The starting design is a nanobody modelled against cytochrome c5 from Legionella.

Target sequence: MRFLSRLLLLLLSTTLWAASHHPQDFLKEVRGRSDEGRQIVNHYCANCHATKPLIELGAPKIGQASDWEPRLKAGLELLFQQADTGINAMPARGGCFECSDEQLKLAILALLPEKVIIDQKLIKKFLEKTNS

Starting nanobody: QVQLVESGGGLVRPGGSLRLSCAASGSISGLFLMGWYRQAPGKQRELVARILTDGDADYADSVKGRFTISRDNAKNAVYLQMNSLKPEDTAVYYCNAFRLSGYIASYWGQGTQVTVSS

A model of the two together, with the target as the first chain:
Amino acid sequence: MRFLSRLLLLLLSTTLWAASHHPQDFLKEVRGRSDEGRQIVNHYCANCHATKPLIELGAPKIGQASDWEPRLKAGLELLFQQADTGINAMPARGGCFECSDEQLKLAILALLPEKVIIDQKLIKKFLEKTNS
Amino acid sequence: QVQLVESGGGLVRPGGSLRLSCAASGSISGLFLMGWYRQAPGKQRELVARILTDGDADYADSVKGRFTISRDNAKNAVYLQMNSLKPEDTAVYYCNAFRLSGYIASYWGQGTQVTVSS
């Protein structure tokens, strides 16, 4: 029992350690996928933003229009600035400091309702300062 | 996946012209925003021009009146006509496209060198 518990804890530590040491590998792997933004959300954001989040802080949920509509009234650029710098309990950039600004914007778009992301002129304006 | 292939770069004298082309291939349904960025040595990549499928285009202030972006939707291609070229236009020019297919995704070409020099 004690040896098995210690061995299990050591195995969990090594797997967590390996995952935490290679964030650039994850971002390189998802780069260019059609779902790149959603993969970033799943990796960095879903603990708070999923429909059934692991951390219940009242964060707006993926794709839920009623959650996002009040936050969108000030525009997508303010939403990006809040994600970039952090707001309330949300850490800056959702903890993805190695993400580019484009990758952070793709992740934000993957959180938003479909009605928003199909508005091409709105999205063009949001992506105006993409620097990759 | 979408592949973007640039062509038309090269060496040109000040005041000259070049025409860049970018062809998209692969899973190209849903491409809605295409354009050009450039990066000079030691500088950040910057927008040059971009265009929606309906022809609505934006330009950087530094290229307005000299550069024209256009798009051929039937060929899935975007073009940049660069006139009155200056040494300051020397950079690697990258094609960029955004695709909507459930999610918004971004794709980049490998770049084509433009050098404006005597």

Residues are numbered sequentially along each chain, not by an antibody scheme. The nanobody's CDR3 lies across the target's helices and the loop around its Ser34. CDR1 and CDR2 meet the C-terminal helix, where the target's Lys121 and Lys124 pair with binder aspartates. Every structure and effect described here is computed, not measured.

The first step, S106F+Y107S, replaces the binder's Ser106, hydrogen-bonded to target Glu102, and Tyr107, which rests on target Gly32. Predicted affinity falls sharply. The variant has no reliable placement. Phenylalanine cannot keep the hydrogen bond, though either change could be responsible.

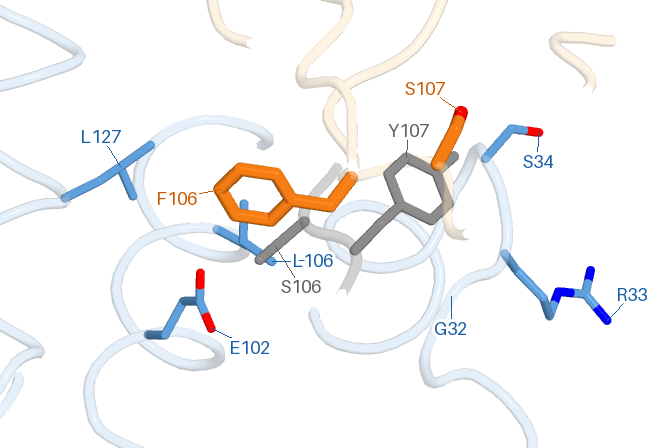
S106F+Y107S near target Gly32 and Glu102, with old side chains gray, new ones orange and target residues blue. Only one of the repeated predictions is pictured each time, with dashes for its possible hydrogen bonds; some don't hold up in repeat predictions, and the text doesn't count them.

Still on the starting design, L100I+Y103Q alters Leu100, which touches target Ile117 and Ile118, and Tyr103, which lies against target Asp35, Arg38 and Ala110 and hydrogen-bonds to the arginine. The predicted outcome is a loss. Ile100 makes no consistent contact, and Gln103 only grazes target Arg38. Both replacements seem to fit less closely.

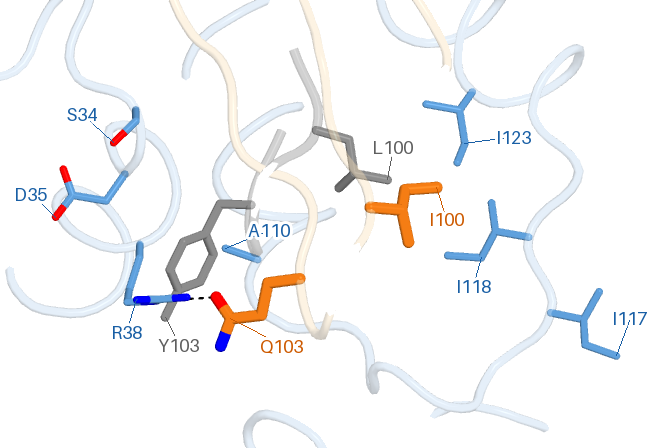
L100I+Y103Q with target Asp35, Arg38, Ile117 and Ile118.

I104T changes a binder residue nestled among target Leu109, Ile117 and Ile123. Modelled recognition is far poorer, and no dependable pose emerges. Threonine is smaller and more polar, so it probably leaves this hydrophobic patch underfilled.

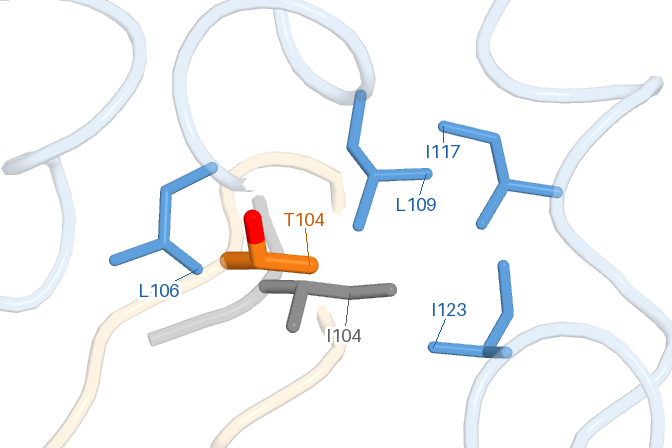
I104T among target Leu109, Ile117 and Ile123.

L52N+I104R changes that same isoleucine, along with Leu52, which leans on target Lys121 and Lys124. The variant is predicted to bind much less tightly than the running best. Its position is uncertain. Burying arginine among hydrocarbon side chains would be costly, but Asn52 may contribute too.

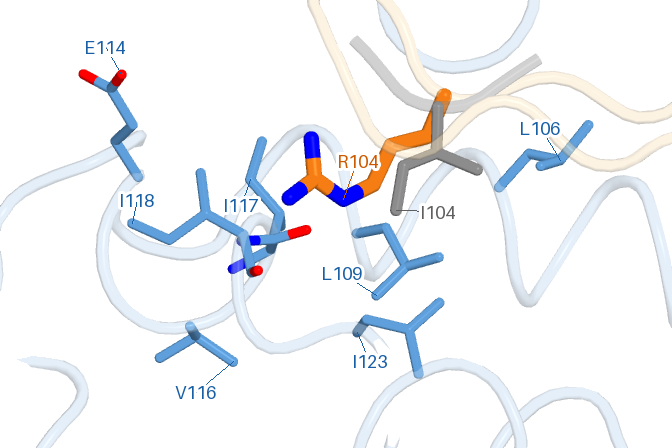
I104R, laid onto the earlier pose, near target Leu109, Ile117 and Ile123.

R99Q replaces a CDR3 arginine that only brushes target Ser34. Predicted affinity drops steeply, with no settled pose. So faint a contact does not explain this; the arginine may help shape the loop.

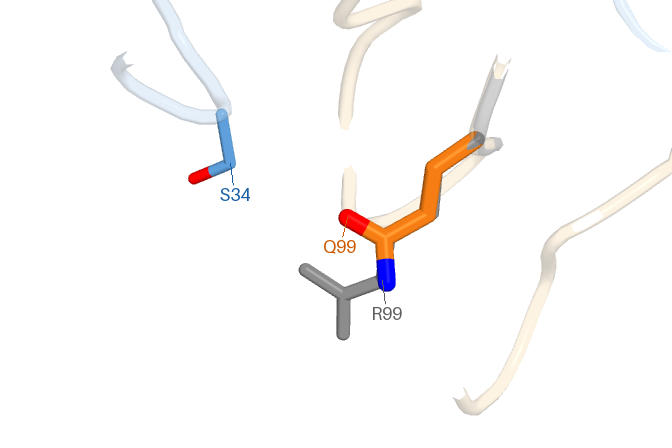
R99Q, laid onto the earlier pose, beside target Ser34.

A105S+Y107H alters the binder's Ala105 and Tyr107, which sit on target Ser34 and Gly32 respectively. The computed outcome is a gain, and this becomes the running best. Ser105 keeps its contact, while His107 touches more lightly. Elsewhere, binder Tyr37 reaches target Asn131, and binder Asp56 loses its salt bridge to target Lys121. Polar side chains may suit this exposed loop, but neither change can be credited alone.

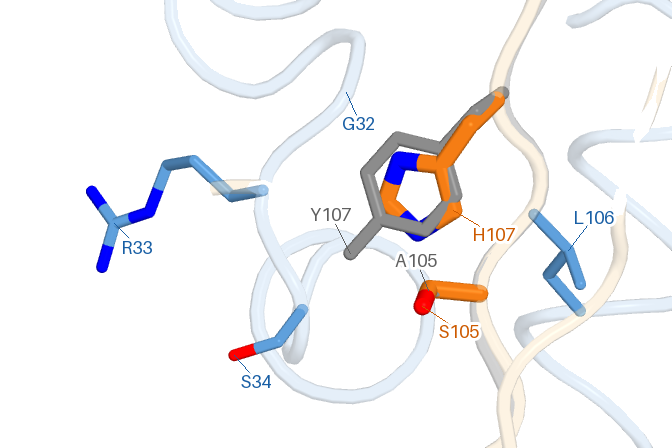
A105S+Y107H beside target Gly32, Arg33 and Ser34.

R50E+Y103L replaces Arg50, which hydrogen-bonds to the backbone of target Lys124 and touches Glu128, and Tyr103, lying on target Asp35, Arg38 and Ala110. Predicted recognition is much poorer, and the binder cannot be placed with confidence. Glu50 might repel target Glu128, while leucine lacks the tyrosine's ring and hydroxyl.

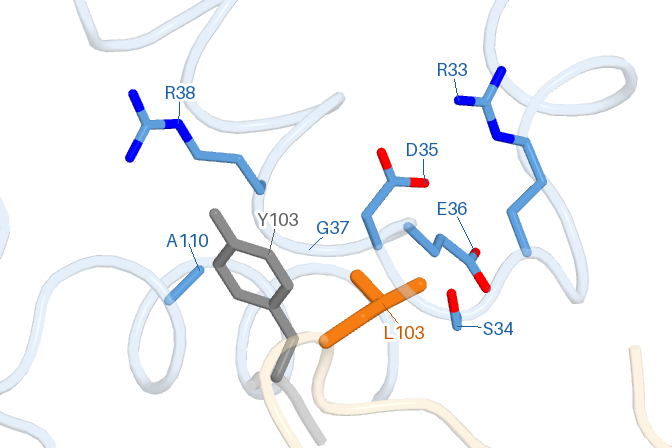
Y103L, laid onto the earlier pose, near target Asp35, Arg38 and Ala110.

L33P changes a CDR1 leucine resting against target Lys124. The variant is expected to bind less tightly than the running best. It docks differently, with Pro33 against target Glu128. Proline restricts the backbone and removes its amide hydrogen, which may reshape the binding surface.

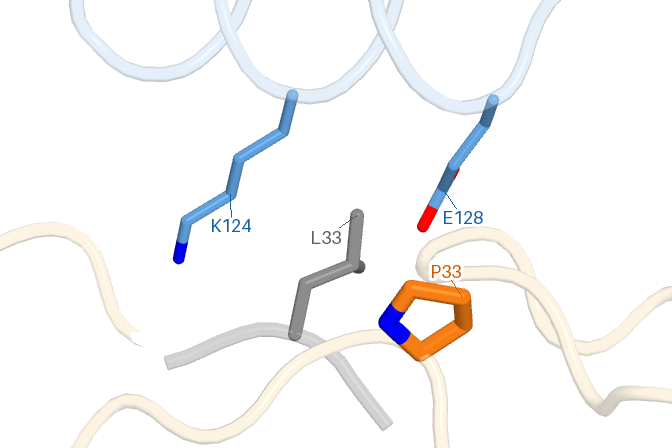
L33P with target Lys124 and Glu128.

D56W+L100W replaces Asp56, salt-bridged to target Lys124, and Leu100, in contact with target Ile117 and Ile118. Modelled affinity weakens greatly, and no trustworthy pose remains. The charge pair is no longer possible, and either bulky ring may crowd the interface.

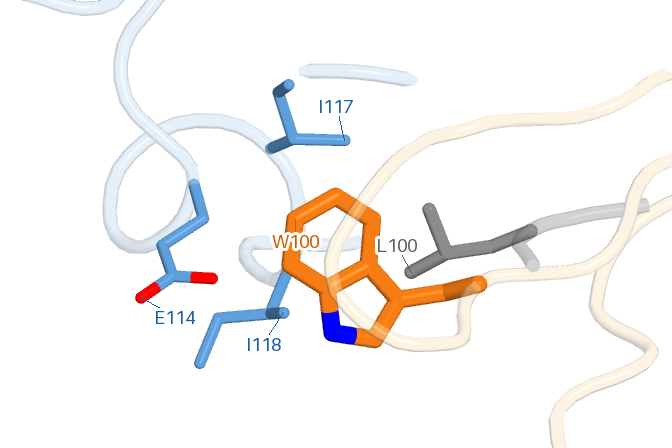
L100W near target Glu114, Ile117 and Ile118.

T53N+L100K changes the same leucine, together with Thr53, which just reaches target Gln120. The predicted outcome is a large loss. Asn53 has no lasting contact, Lys100 merely skims target Glu114, Ile117 and Ile118, and binder Tyr37 leaves target Asn131. A charged side chain is probably a poor partner for the isoleucines.

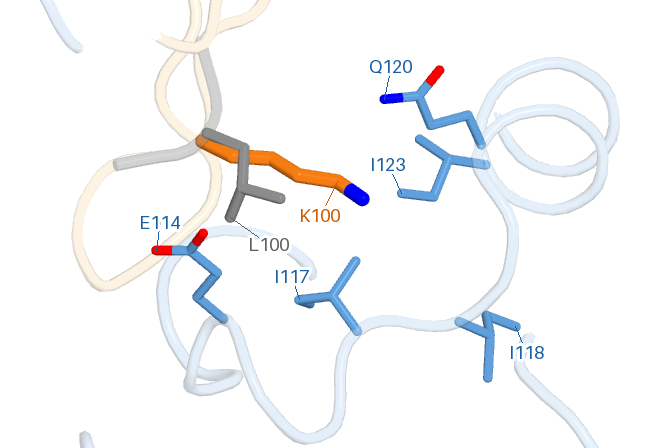
L100K near target Glu114, Ile117 and Ile118, with the old binder laid onto the new pose.

Y103F+I104F alters the tyrosine by target Asp35, Arg38 and Ala110, and the isoleucine among target Leu109, Ile117 and Ile123. Computed recognition is far poorer. The binder shifts: Phe103 meets target Glu114, Phe104 meets target Leu106 and Leu109, and binder Leu100 loses its isoleucine partners. Hydrophobicity alone seems insufficient here, with the missing hydroxyl and the larger shape at 104 both plausible causes.

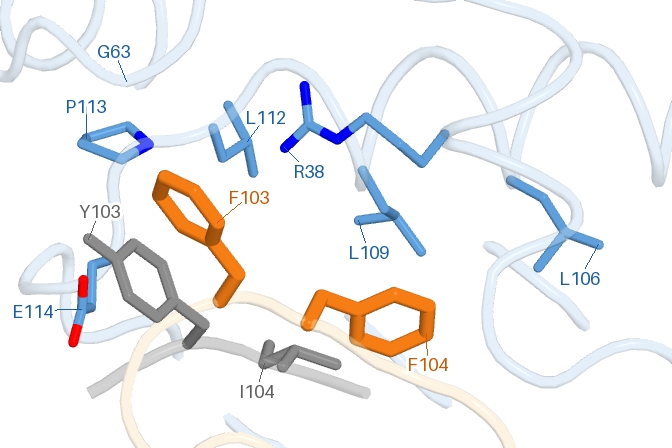
Y103F+I104F near target Arg38, Leu106, Leu109 and Glu114, with the old binder laid onto the new pose.

L31I+F98H changes the binder's Leu31, which has no regular target contact, and Phe98, which lies on target Leu127. The variant is predicted to bind more tightly, and both changes are carried forward. Ile31 still makes no regular contact, His98 keeps a ring against target Leu127, and binder Tyr37 loses target Asn131. These contacts do not account for the gain.

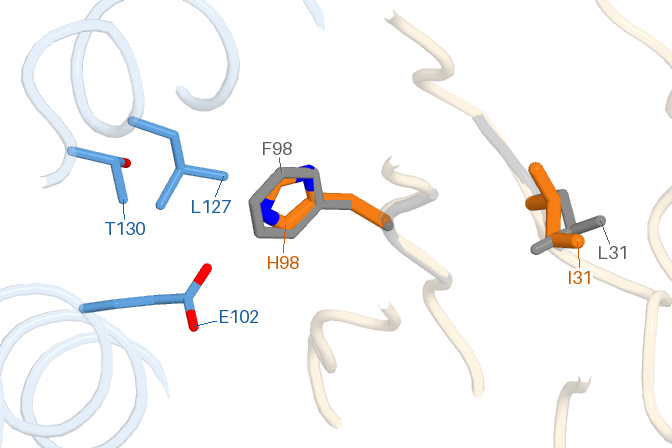
L31I+F98H, with target Glu102, Leu127 and Thr130 drawn.

R50G removes the CDR2 side chain that touches target Lys124 and Glu128 and hydrogen-bonds to the lysine's backbone. Predicted affinity improves, giving a new running best. Gly50 hardly reaches either residue, and binder Asp56 loses its salt bridge to target Lys124. However, binder Leu47 now meets target Glu128, and binder Tyr37 hydrogen-bonds to target Asn131. Removing bulk probably lets the helix settle against the framework. Losing the arginine is therefore unlikely, by itself, to explain the R50E+Y103L result.

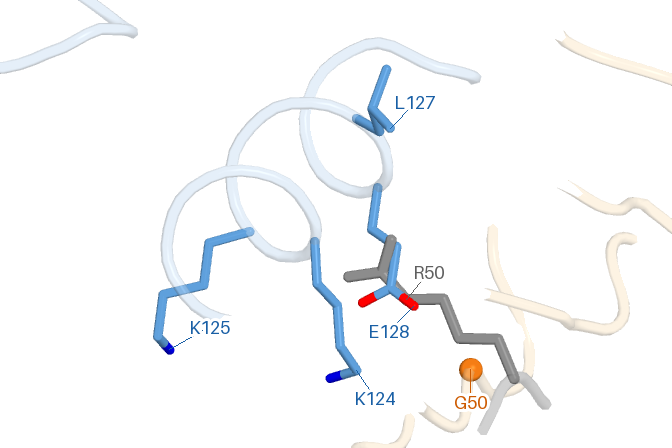
R50G beside target Lys124, Leu127 and Glu128.

F32I+S106F replaces Phe32, which contacts target Gln120 and Ile123, and Ser106, the hydrogen-bond partner of target Glu102. Against the running best, the computed outcome is a heavy loss. No convincing pose is found. Phe106 again accompanies a large drop, suggesting a poor fit, though it is never tested alone.

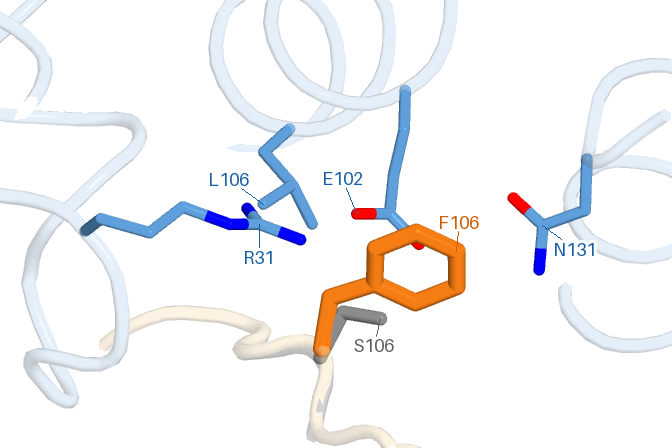
S106F, laid onto the earlier pose, near target Glu102 and Leu106.

H98Q+S106R changes the histidine on target Leu127 and the serine bonded to target Glu102. Predicted recognition is much poorer. Gln98 scarcely touches the leucine. In a shifted pose, Arg106 forms a salt bridge with target Glu102, touches target Leu106 and makes a backbone hydrogen bond with target Ser34. Meanwhile, binder Trp108 and Tyr37 lose their hydrogen bonds to target Glu102 and Asn131. The new charge pair apparently cannot make up for the disturbed fit.

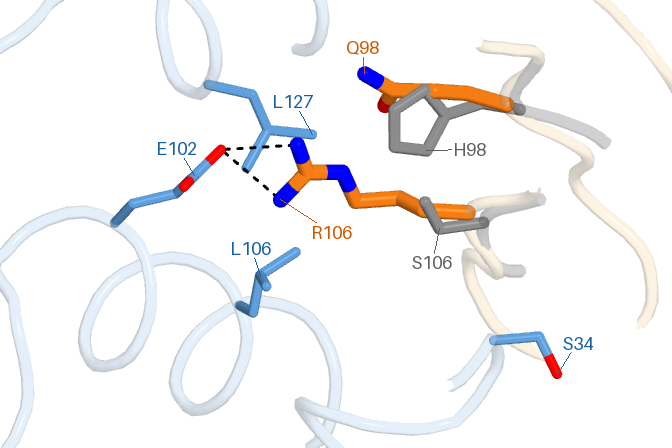
H98Q+S106R near target Ser34, Glu102, Leu106 and Leu127, with the old binder laid onto the new pose.

The best design overall carries L31I+R50G+F98H+A105S+Y107H. Its interface is confidently modelled, and it is predicted to bind far better than the start.

Final nanobody: QVQLVESGGGLVRPGGSLRLSCAASGSISGIFLMGWYRQAPGKQRELVAGILTDGDADYADSVKGRFTISRDNAKNAVYLQMNSLKPEDTAVYYCNAHRLSGYISSHWGQGTQVTVSS

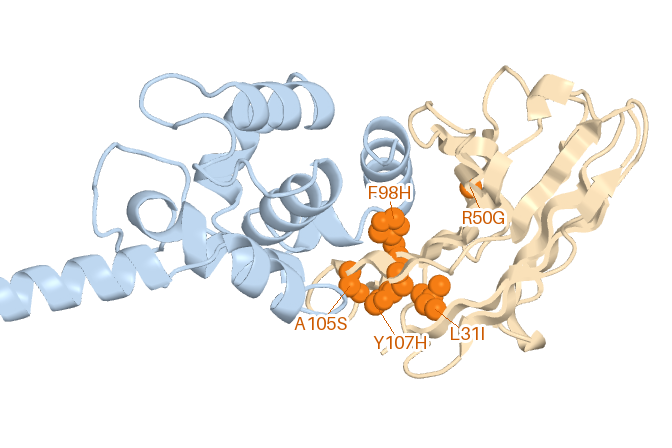
The final complex, with the target pale blue, the binder pale orange and side chains that differ from the start as orange spheres.

For this target, the predictions favor a CDR3 with closely fitting aliphatic side chains: Ile104 among target Leu109, Ile117 and Ile123, and Leu100 by target Ile118. Around them, they favor Tyr103 against target Asp35 and Arg38, a small hydrogen-bonding Ser106 beside Trp108 at target Glu102, and a ring at binder position 98 on target Leu127. Ser105 and His107 suit the target's loop, at least as a pair.

Along the C-terminal helix, the favored binder keeps Phe32, Leu33 and Leu52 for packing and Asp58 opposite target Lys124. Glycine at 50 appears to make room for its framework residues Tyr37 and Leu47. The predictions argue against threonine at binder position 104, proline at 33 and glutamine at 99. Less certainly, because these come from paired changes, they discourage charge or extra bulk at 100 and 104, large side chains at 106, and replacing Tyr103.